# Nanobody variants against a STAS domain protein

The target was a STAS domain-containing protein from Pseudomonadota.

Target sequence: MQFDITPLDEGISLVRLDGRMDSLGVDQIETRFTAAVVASNRHAVVDLSGVSFLASMGIRLFIANARAMDRKGRKMALFGASELIQGVLEAVAIDQIIPVASDQQQAVQALAA

Starting nanobody (VHH): QLQLVESGGGLVQAGGSLRLSCTASGSVDIMGWFRQGPGKEREFVAYIFWDDGSSYYADSVKGRFTISRDNAKNTLYLQMNSLKSEDTAVYYCAALRFGGEILVVWGKGTRVTVSS

A model of the two together, with the target as the first chain:
Amino acid sequence: MQFDITPLDEGISLVRLDGRMDSLGVDQIETRFTAAVVASNRHAVVDLSGVSFLASMGIRLFIANARAMDRKGRKMALFGASELIQGVLEAVAIDQIIPVASDQQQAVQALAA
Amino acid sequence: QLQLVESGGGLVQAGGSLRLSCTASGSVDIMGWFRQGPGKEREFVAYIFWDDGSSYYADSVKGRFTISRDNAKNTLYLQMNSLKSEDTAVYYCAALRFGGEILVVWGKGTRVTVSS
Repeated sequence: MQFDITPLDEGISLVRLDGRMDSLGVDQIETRFTAAVVASNRHAVVDLSGVSFLASMGIRLFIANARAMDRKGRKMALFGASELIQGVLEAVAIDQIIPVASDQQQAVQALAA
Repeated sequence: QLQLVESGGGLVQAGGSLRLSCTASGSVDIMGWFRQGPGKEREFVAYIFWDDGSSYYADSVKGRFTISRDNAKNTLYLQMNSLKSEDTAVYYCAALRFGGEILVVWGKGTRVTVSS
């Protein structure tokens, strides 16, 4: 499990995830991911197109960091989920906590709302 | 194979309290409550991670509803306090299990009616 981060305009980071977001995958990135989205004090759009599996620890990673960002006045949005990953996101109603969009442009727009 | 059985629904006056239960027939990783009011889409209420009890709520119920679980009875609870007419809905228990395949299971629902 890996990710990269690319700065966009307007204090927004593009975070691209790649791999499996199970207990092992999350453990590999958790500290660095939190630093990238919370400590940086930037908004984030998270590209899920490289995510092949999403389980409890991955869902927790998103929720915990989105809430920590929100306490600092910053927002997270998710996009690019495969059909399988979208099914998981829907089953836990993640969109009630974190905006879910179909593509990067829509994810950026969701941050402005 | 995984089955969910809800109970505890009924008629209650506004301002009152009600406790819903949902027993799972096998192992679960996440459980939660959803509801569907008359003429409305199904909406999220709360969910809980089975291993450590971490829980999350919709804004509309935060502070009034409490989700919890009893690992020994394999049972999910929803304590609903300060009930409002807007809380009238069929409440559904849901469970998510991760394994070789992802399994999502829904209960049949239990009706809650809040009268003014």

The site was mostly helical. It combined a nonpolar surface, including target Ile59, Ile63, Val88, Val92 and the loop residue Phe53, with the positive charges of Arg60 and Arg67. The binder's CDR2 faced the arginines, its CDR3 lay over target Phe53 and Val88, and its framework met target Ala93 and Gln96. Numbering is sequential along each chain and follows no antibody scheme.

Every structure and outcome here reflects how a prediction model saw the interface, and none was measured in a laboratory.

## CDR3 at the nonpolar surface

Binder mutation Ile102Val performed on a par with the starting design in silico. Valine is one carbon shorter, but it kept this CDR3 position against target Phe53 and Val88, which probably explains the tolerance. The starting sequence remained the working design.

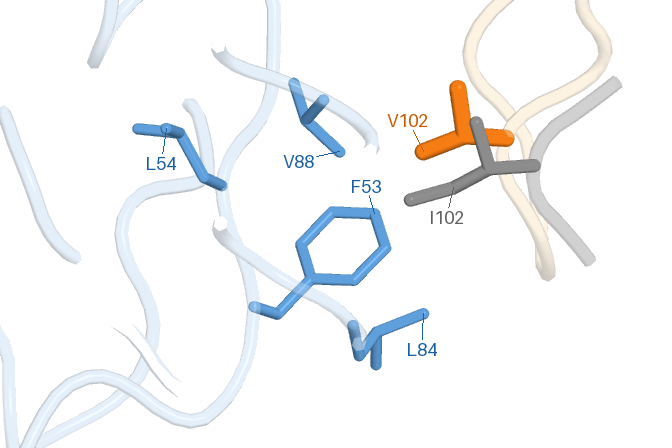
Ile102Val is shown with the old side chain in gray, the new one in orange, and target Phe53, Leu54, Leu84 and Val88 in blue. Throughout, dashed lines are the polar contacts of just the one model drawn; the text goes by what most predictions agree on, which may be fewer bonds.

## CDR2 along the arginine-bearing helix

Phe49Glu+Ser55Glu underperformed the working design in silico. Binder Phe49 had rested against target Ser56, Ile59 and Arg60, while Ser55 only grazed Arg67. The variant could not be placed reliably on the target. Although glutamates might complement the arginines, losing the aromatic ring may have cost more; the two mutations' effects were not separated.

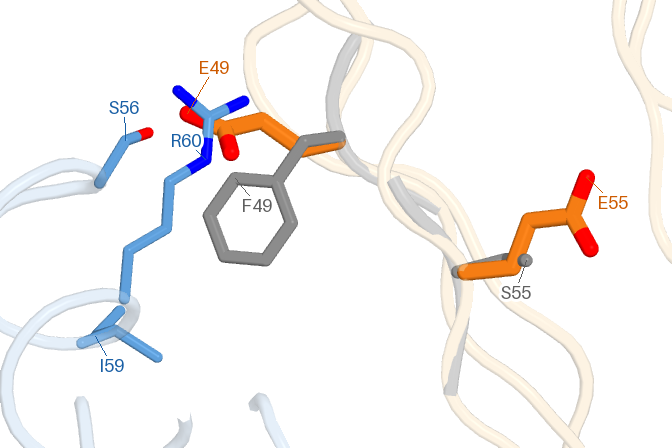
Phe49Glu+Ser55Glu is laid onto the earlier design's pose beside target Ser56, Ile59 and Arg60.

Phe49Pro also underperformed in silico and gave no dependable binding geometry. Proline probably could not cover target Ser56, Ile59 and Arg60 as the phenyl ring had, and it may have distorted the CDR2 backbone.

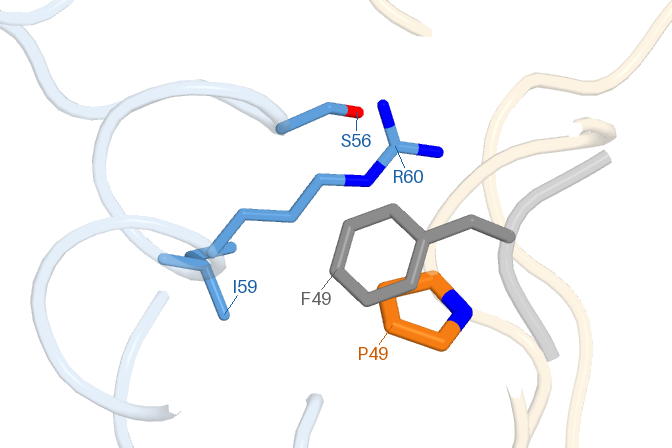
Phe49Pro is overlaid on the earlier pose with target Ser56, Ile59 and Arg60.

Ser55Thr made no appreciable difference in silico and was not kept. Both side chains only brushed target Arg67, suggesting that the added methyl group had little to engage.

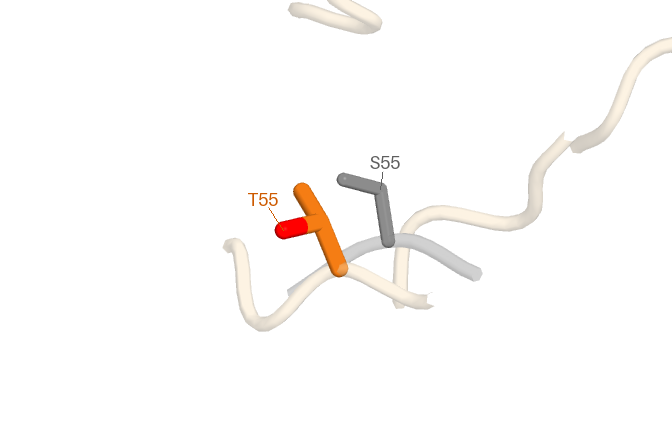
Ser55Thr is shown with no target residue close enough to draw.

## The base of CDR3

Val104Ile outperformed the working design in silico and was carried forward. Valine had made only marginal contact with target Ala91, whereas isoleucine settled against Gly87. A glycine leaves a shallow hollow on a helix, which the longer side chain plausibly filled.

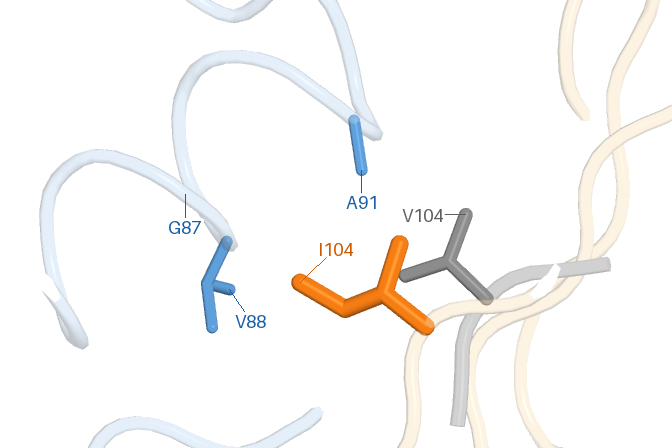
Val104Ile is shown with target Gly87, Val88 and Ala91.

## Charged and aromatic positions in the loops

With Asp52Tyr+Tyr56Asp, the binder underperformed the new working design by a wide margin in silico. In CDR2, Asp52 had formed a salt bridge to target Arg60, and Tyr56 had lain against Ile63 and Arg67. The swap preserved net charge yet left the binder's placement uncertain, suggesting that the location of these groups mattered. The effect of Tyr56Asp alone was unknown.

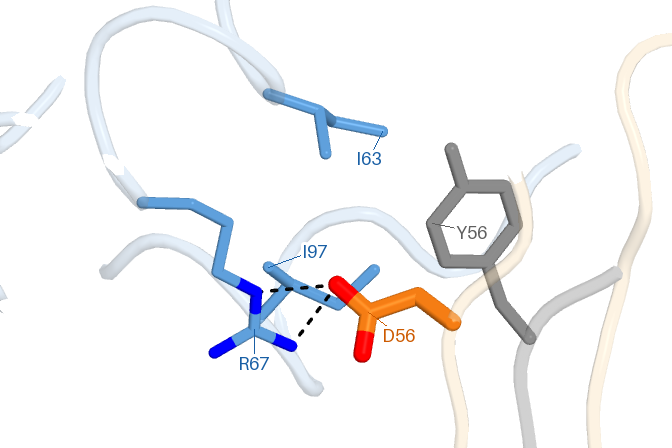
The Tyr56Asp mutation is shown with target Ile63, Arg67 and Ile97.

Glu101Lys came out about level with the working design in silico and was not retained. Either residue merely skimmed target Phe53, so the charge at this CDR3 position appeared to matter little.

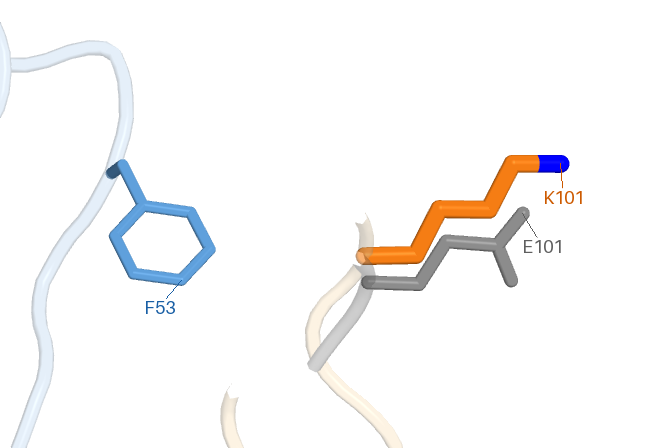
Glu101Lys is shown beside target Phe53.

Phe49Leu underperformed heavily in silico. The ring's contacts with target Ser56, Ile59 and Arg60 gave way to a poorly defined complex. Since leucine is also nonpolar, hydrophobicity alone seemed insufficient, and the size or flat face of phenylalanine was probably important.

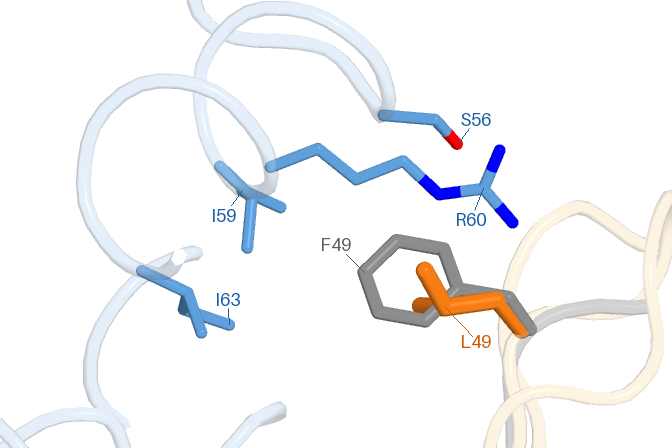
Phe49Leu is superposed on the earlier pose near target Ser56, Ile59, Arg60 and Ile63.

Ile30Phe+Phe49Val greatly underperformed the working design in silico. Binder Ile30, in CDR1, had contacted target Val92, and Phe49 had covered Ser56, Ile59 and Arg60. No trustworthy arrangement emerged for the variant. Crowding at position 30, lost coverage at 49, or both could have been responsible.

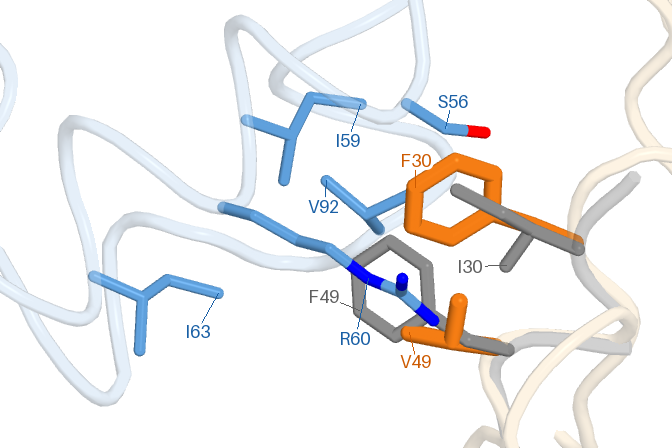
Ile30Phe+Phe49Val is laid onto the earlier pose with target Ser56, Ile59, Arg60, Ile63 and Val92.

In silico, Asp52Ser underperformed by a large margin. Serine is small and polar but lacks the charge for the salt bridge that aspartate had made with target Arg60. The binder no longer had a well-defined position, which suggested that this ion pair helped anchor CDR2.

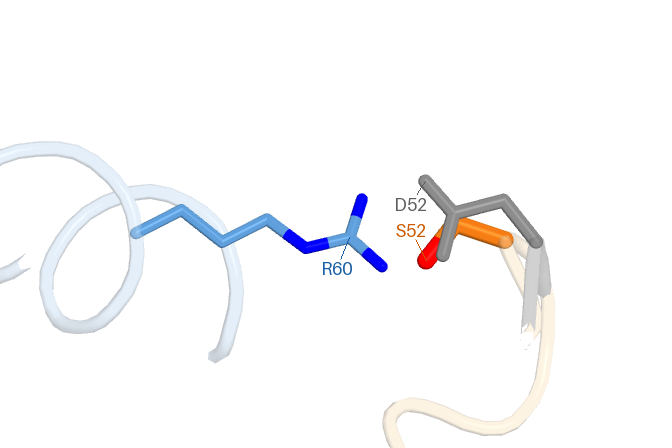
Asp52Ser is overlaid on the earlier pose beside target Arg60.

Asp52Tyr on its own likewise underperformed severely in silico. It removed the same charged partner of target Arg60, and the docking was again uncertain. A small and a large neutral residue had now fared alike, pointing to the lost carboxylate as the likely common cause.

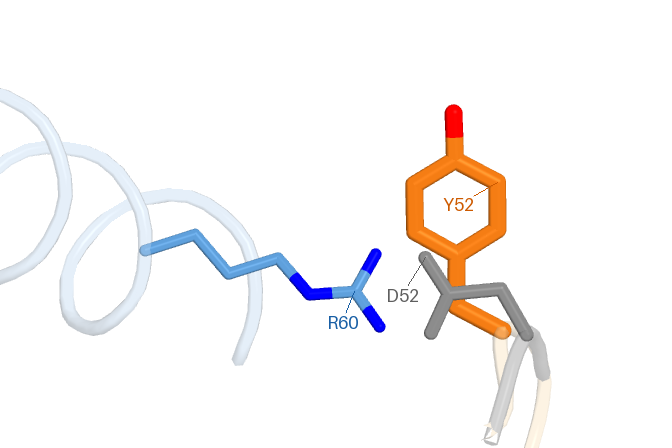
Asp52Tyr is superposed on the earlier pose next to target Arg60.

## The CDR3 turn

Gly99Ser outperformed the working design in silico and joined Val104Ile in it. Glycine had lightly touched target Phe53, and serine made no persistent target contact, so the contacts did not explain the gain. Serine may have restrained the loop beside binder Phe98.

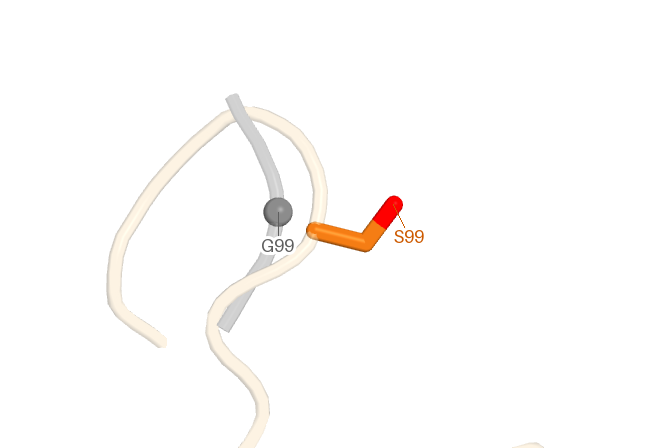
Gly99Ser is shown with no target residue within drawing distance.

## Side chains facing the target helices

Phe49Val, as a single mutation, strongly underperformed the updated working design in silico. In that design the ring lay against target Ser56 and Arg60; with valine, no reliable complex was predicted. The short, branched side chain presumably could not span the same surface.

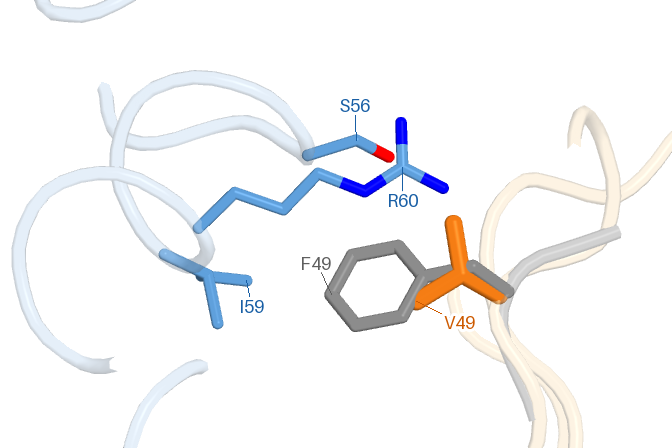
Phe49Val is laid onto the earlier pose with target Ser56, Ile59 and Arg60.

The Ile104Met variant underperformed sharply in silico. Isoleucine by then contacted target Gly87 and Val88. Methionine met Ala91 instead, and binder Phe34 lost its own contact with that alanine. The longer, more flexible chain may have both left its seat and displaced a framework neighbor.

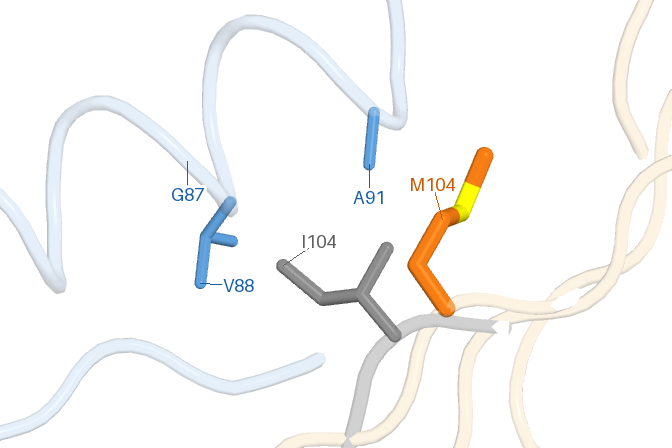
Ile104Met is shown with target Gly87, Val88 and Ala91.

Phe49His left the binder far underperforming the working design in silico. Where phenylalanine had leaned on target Ser56 and Arg60, histidine supported no convincing placement. Its ring is flat but smaller and more polar, so aromatic character alone appeared inadequate too.

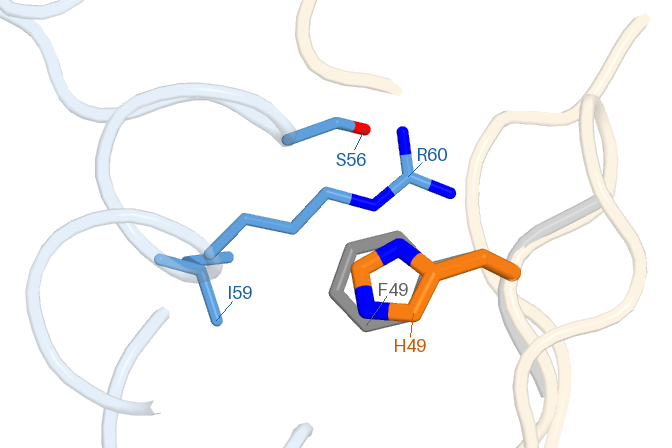
Phe49His is overlaid on the earlier pose near target Ser56, Ile59 and Arg60.

## The edges of CDR2 and CDR3

Ser54Thr+Gly100Ser outperformed the working design in silico, and both mutations were kept. Before and after, binder position 54 only grazed target Arg60, and position 100 only grazed Phe53. Elsewhere, binder Tyr56 gained a contact with target Ile97. Both substitutions restrict backbone freedom and might have adjusted how the loops sat, but neither could be credited individually.

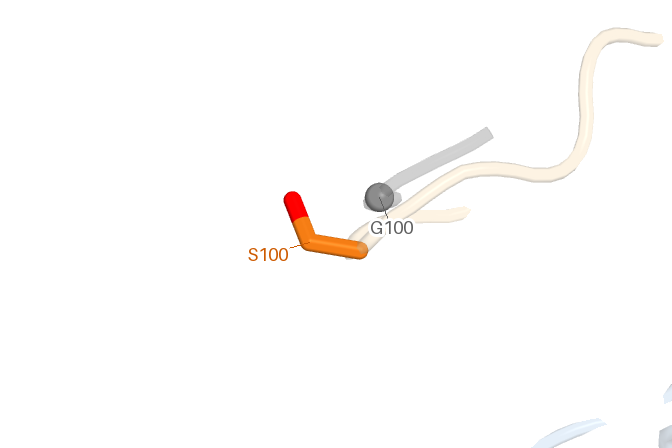
The Gly100Ser mutation is shown with no target residue near enough to draw.

## The whole interface

The best design overall carried Ser54Thr+Gly99Ser+Gly100Ser+Val104Ile. It far outperformed the starting design in silico, although its interface was predicted with only moderate confidence.

Final sequence: QLQLVESGGGLVQAGGSLRLSCTASGSVDIMGWFRQGPGKEREFVAYIFWDDGTSYYADSVKGRFTISRDNAKNTLYLQMNSLKSEDTAVYYCAALRFSSEILIVWGKGTRVTVSS

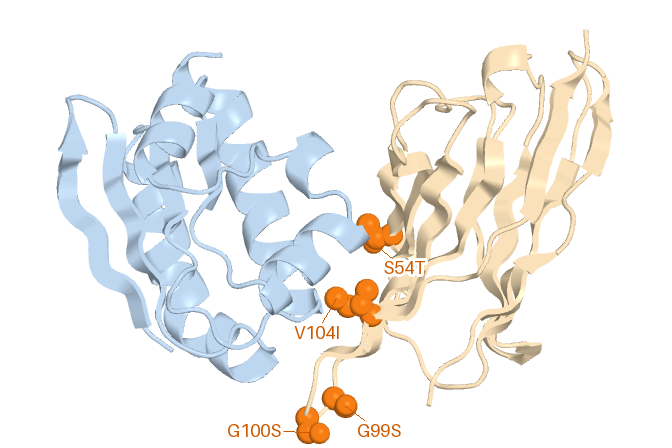
The final complex is shown with the target in pale blue, the binder in pale orange, and side chains that differ from the start as orange spheres.

## What the predictions favored

The clearest preferences centered on target Arg60. The predictions favored a large, flat, nonpolar phenylalanine at binder position 49 and a negatively charged aspartate at 52. Against target Gly87 and Val88, they favored isoleucine at binder position 104 over shorter valine or unbranched methionine.

Other binder residues carried the modelled interface but were never varied alone, so their preferences could only be inferred. Asp51 also paired with target Arg60, Tyr56 covered target Ile63, Arg67 and Ile97, and Phe98 spanned target Phe53 through Ser56 and Val88. Binder Ile30, Phe34, Phe44, Tyr47 and Leu96 supplied aliphatic and aromatic contacts along the target stretch from Val88 to Gln96.

There was more freedom at the binder's margins, where Ser55Thr, Glu101Lys and Ile102Val were neutral. Serine was favored over glycine at 99, as was Thr54 together with Ser100 over the original pair. Overall, the predictions favored modest changes around an intact core, and argued against replacing Phe49, removing the charge at 52, or putting methionine at 104.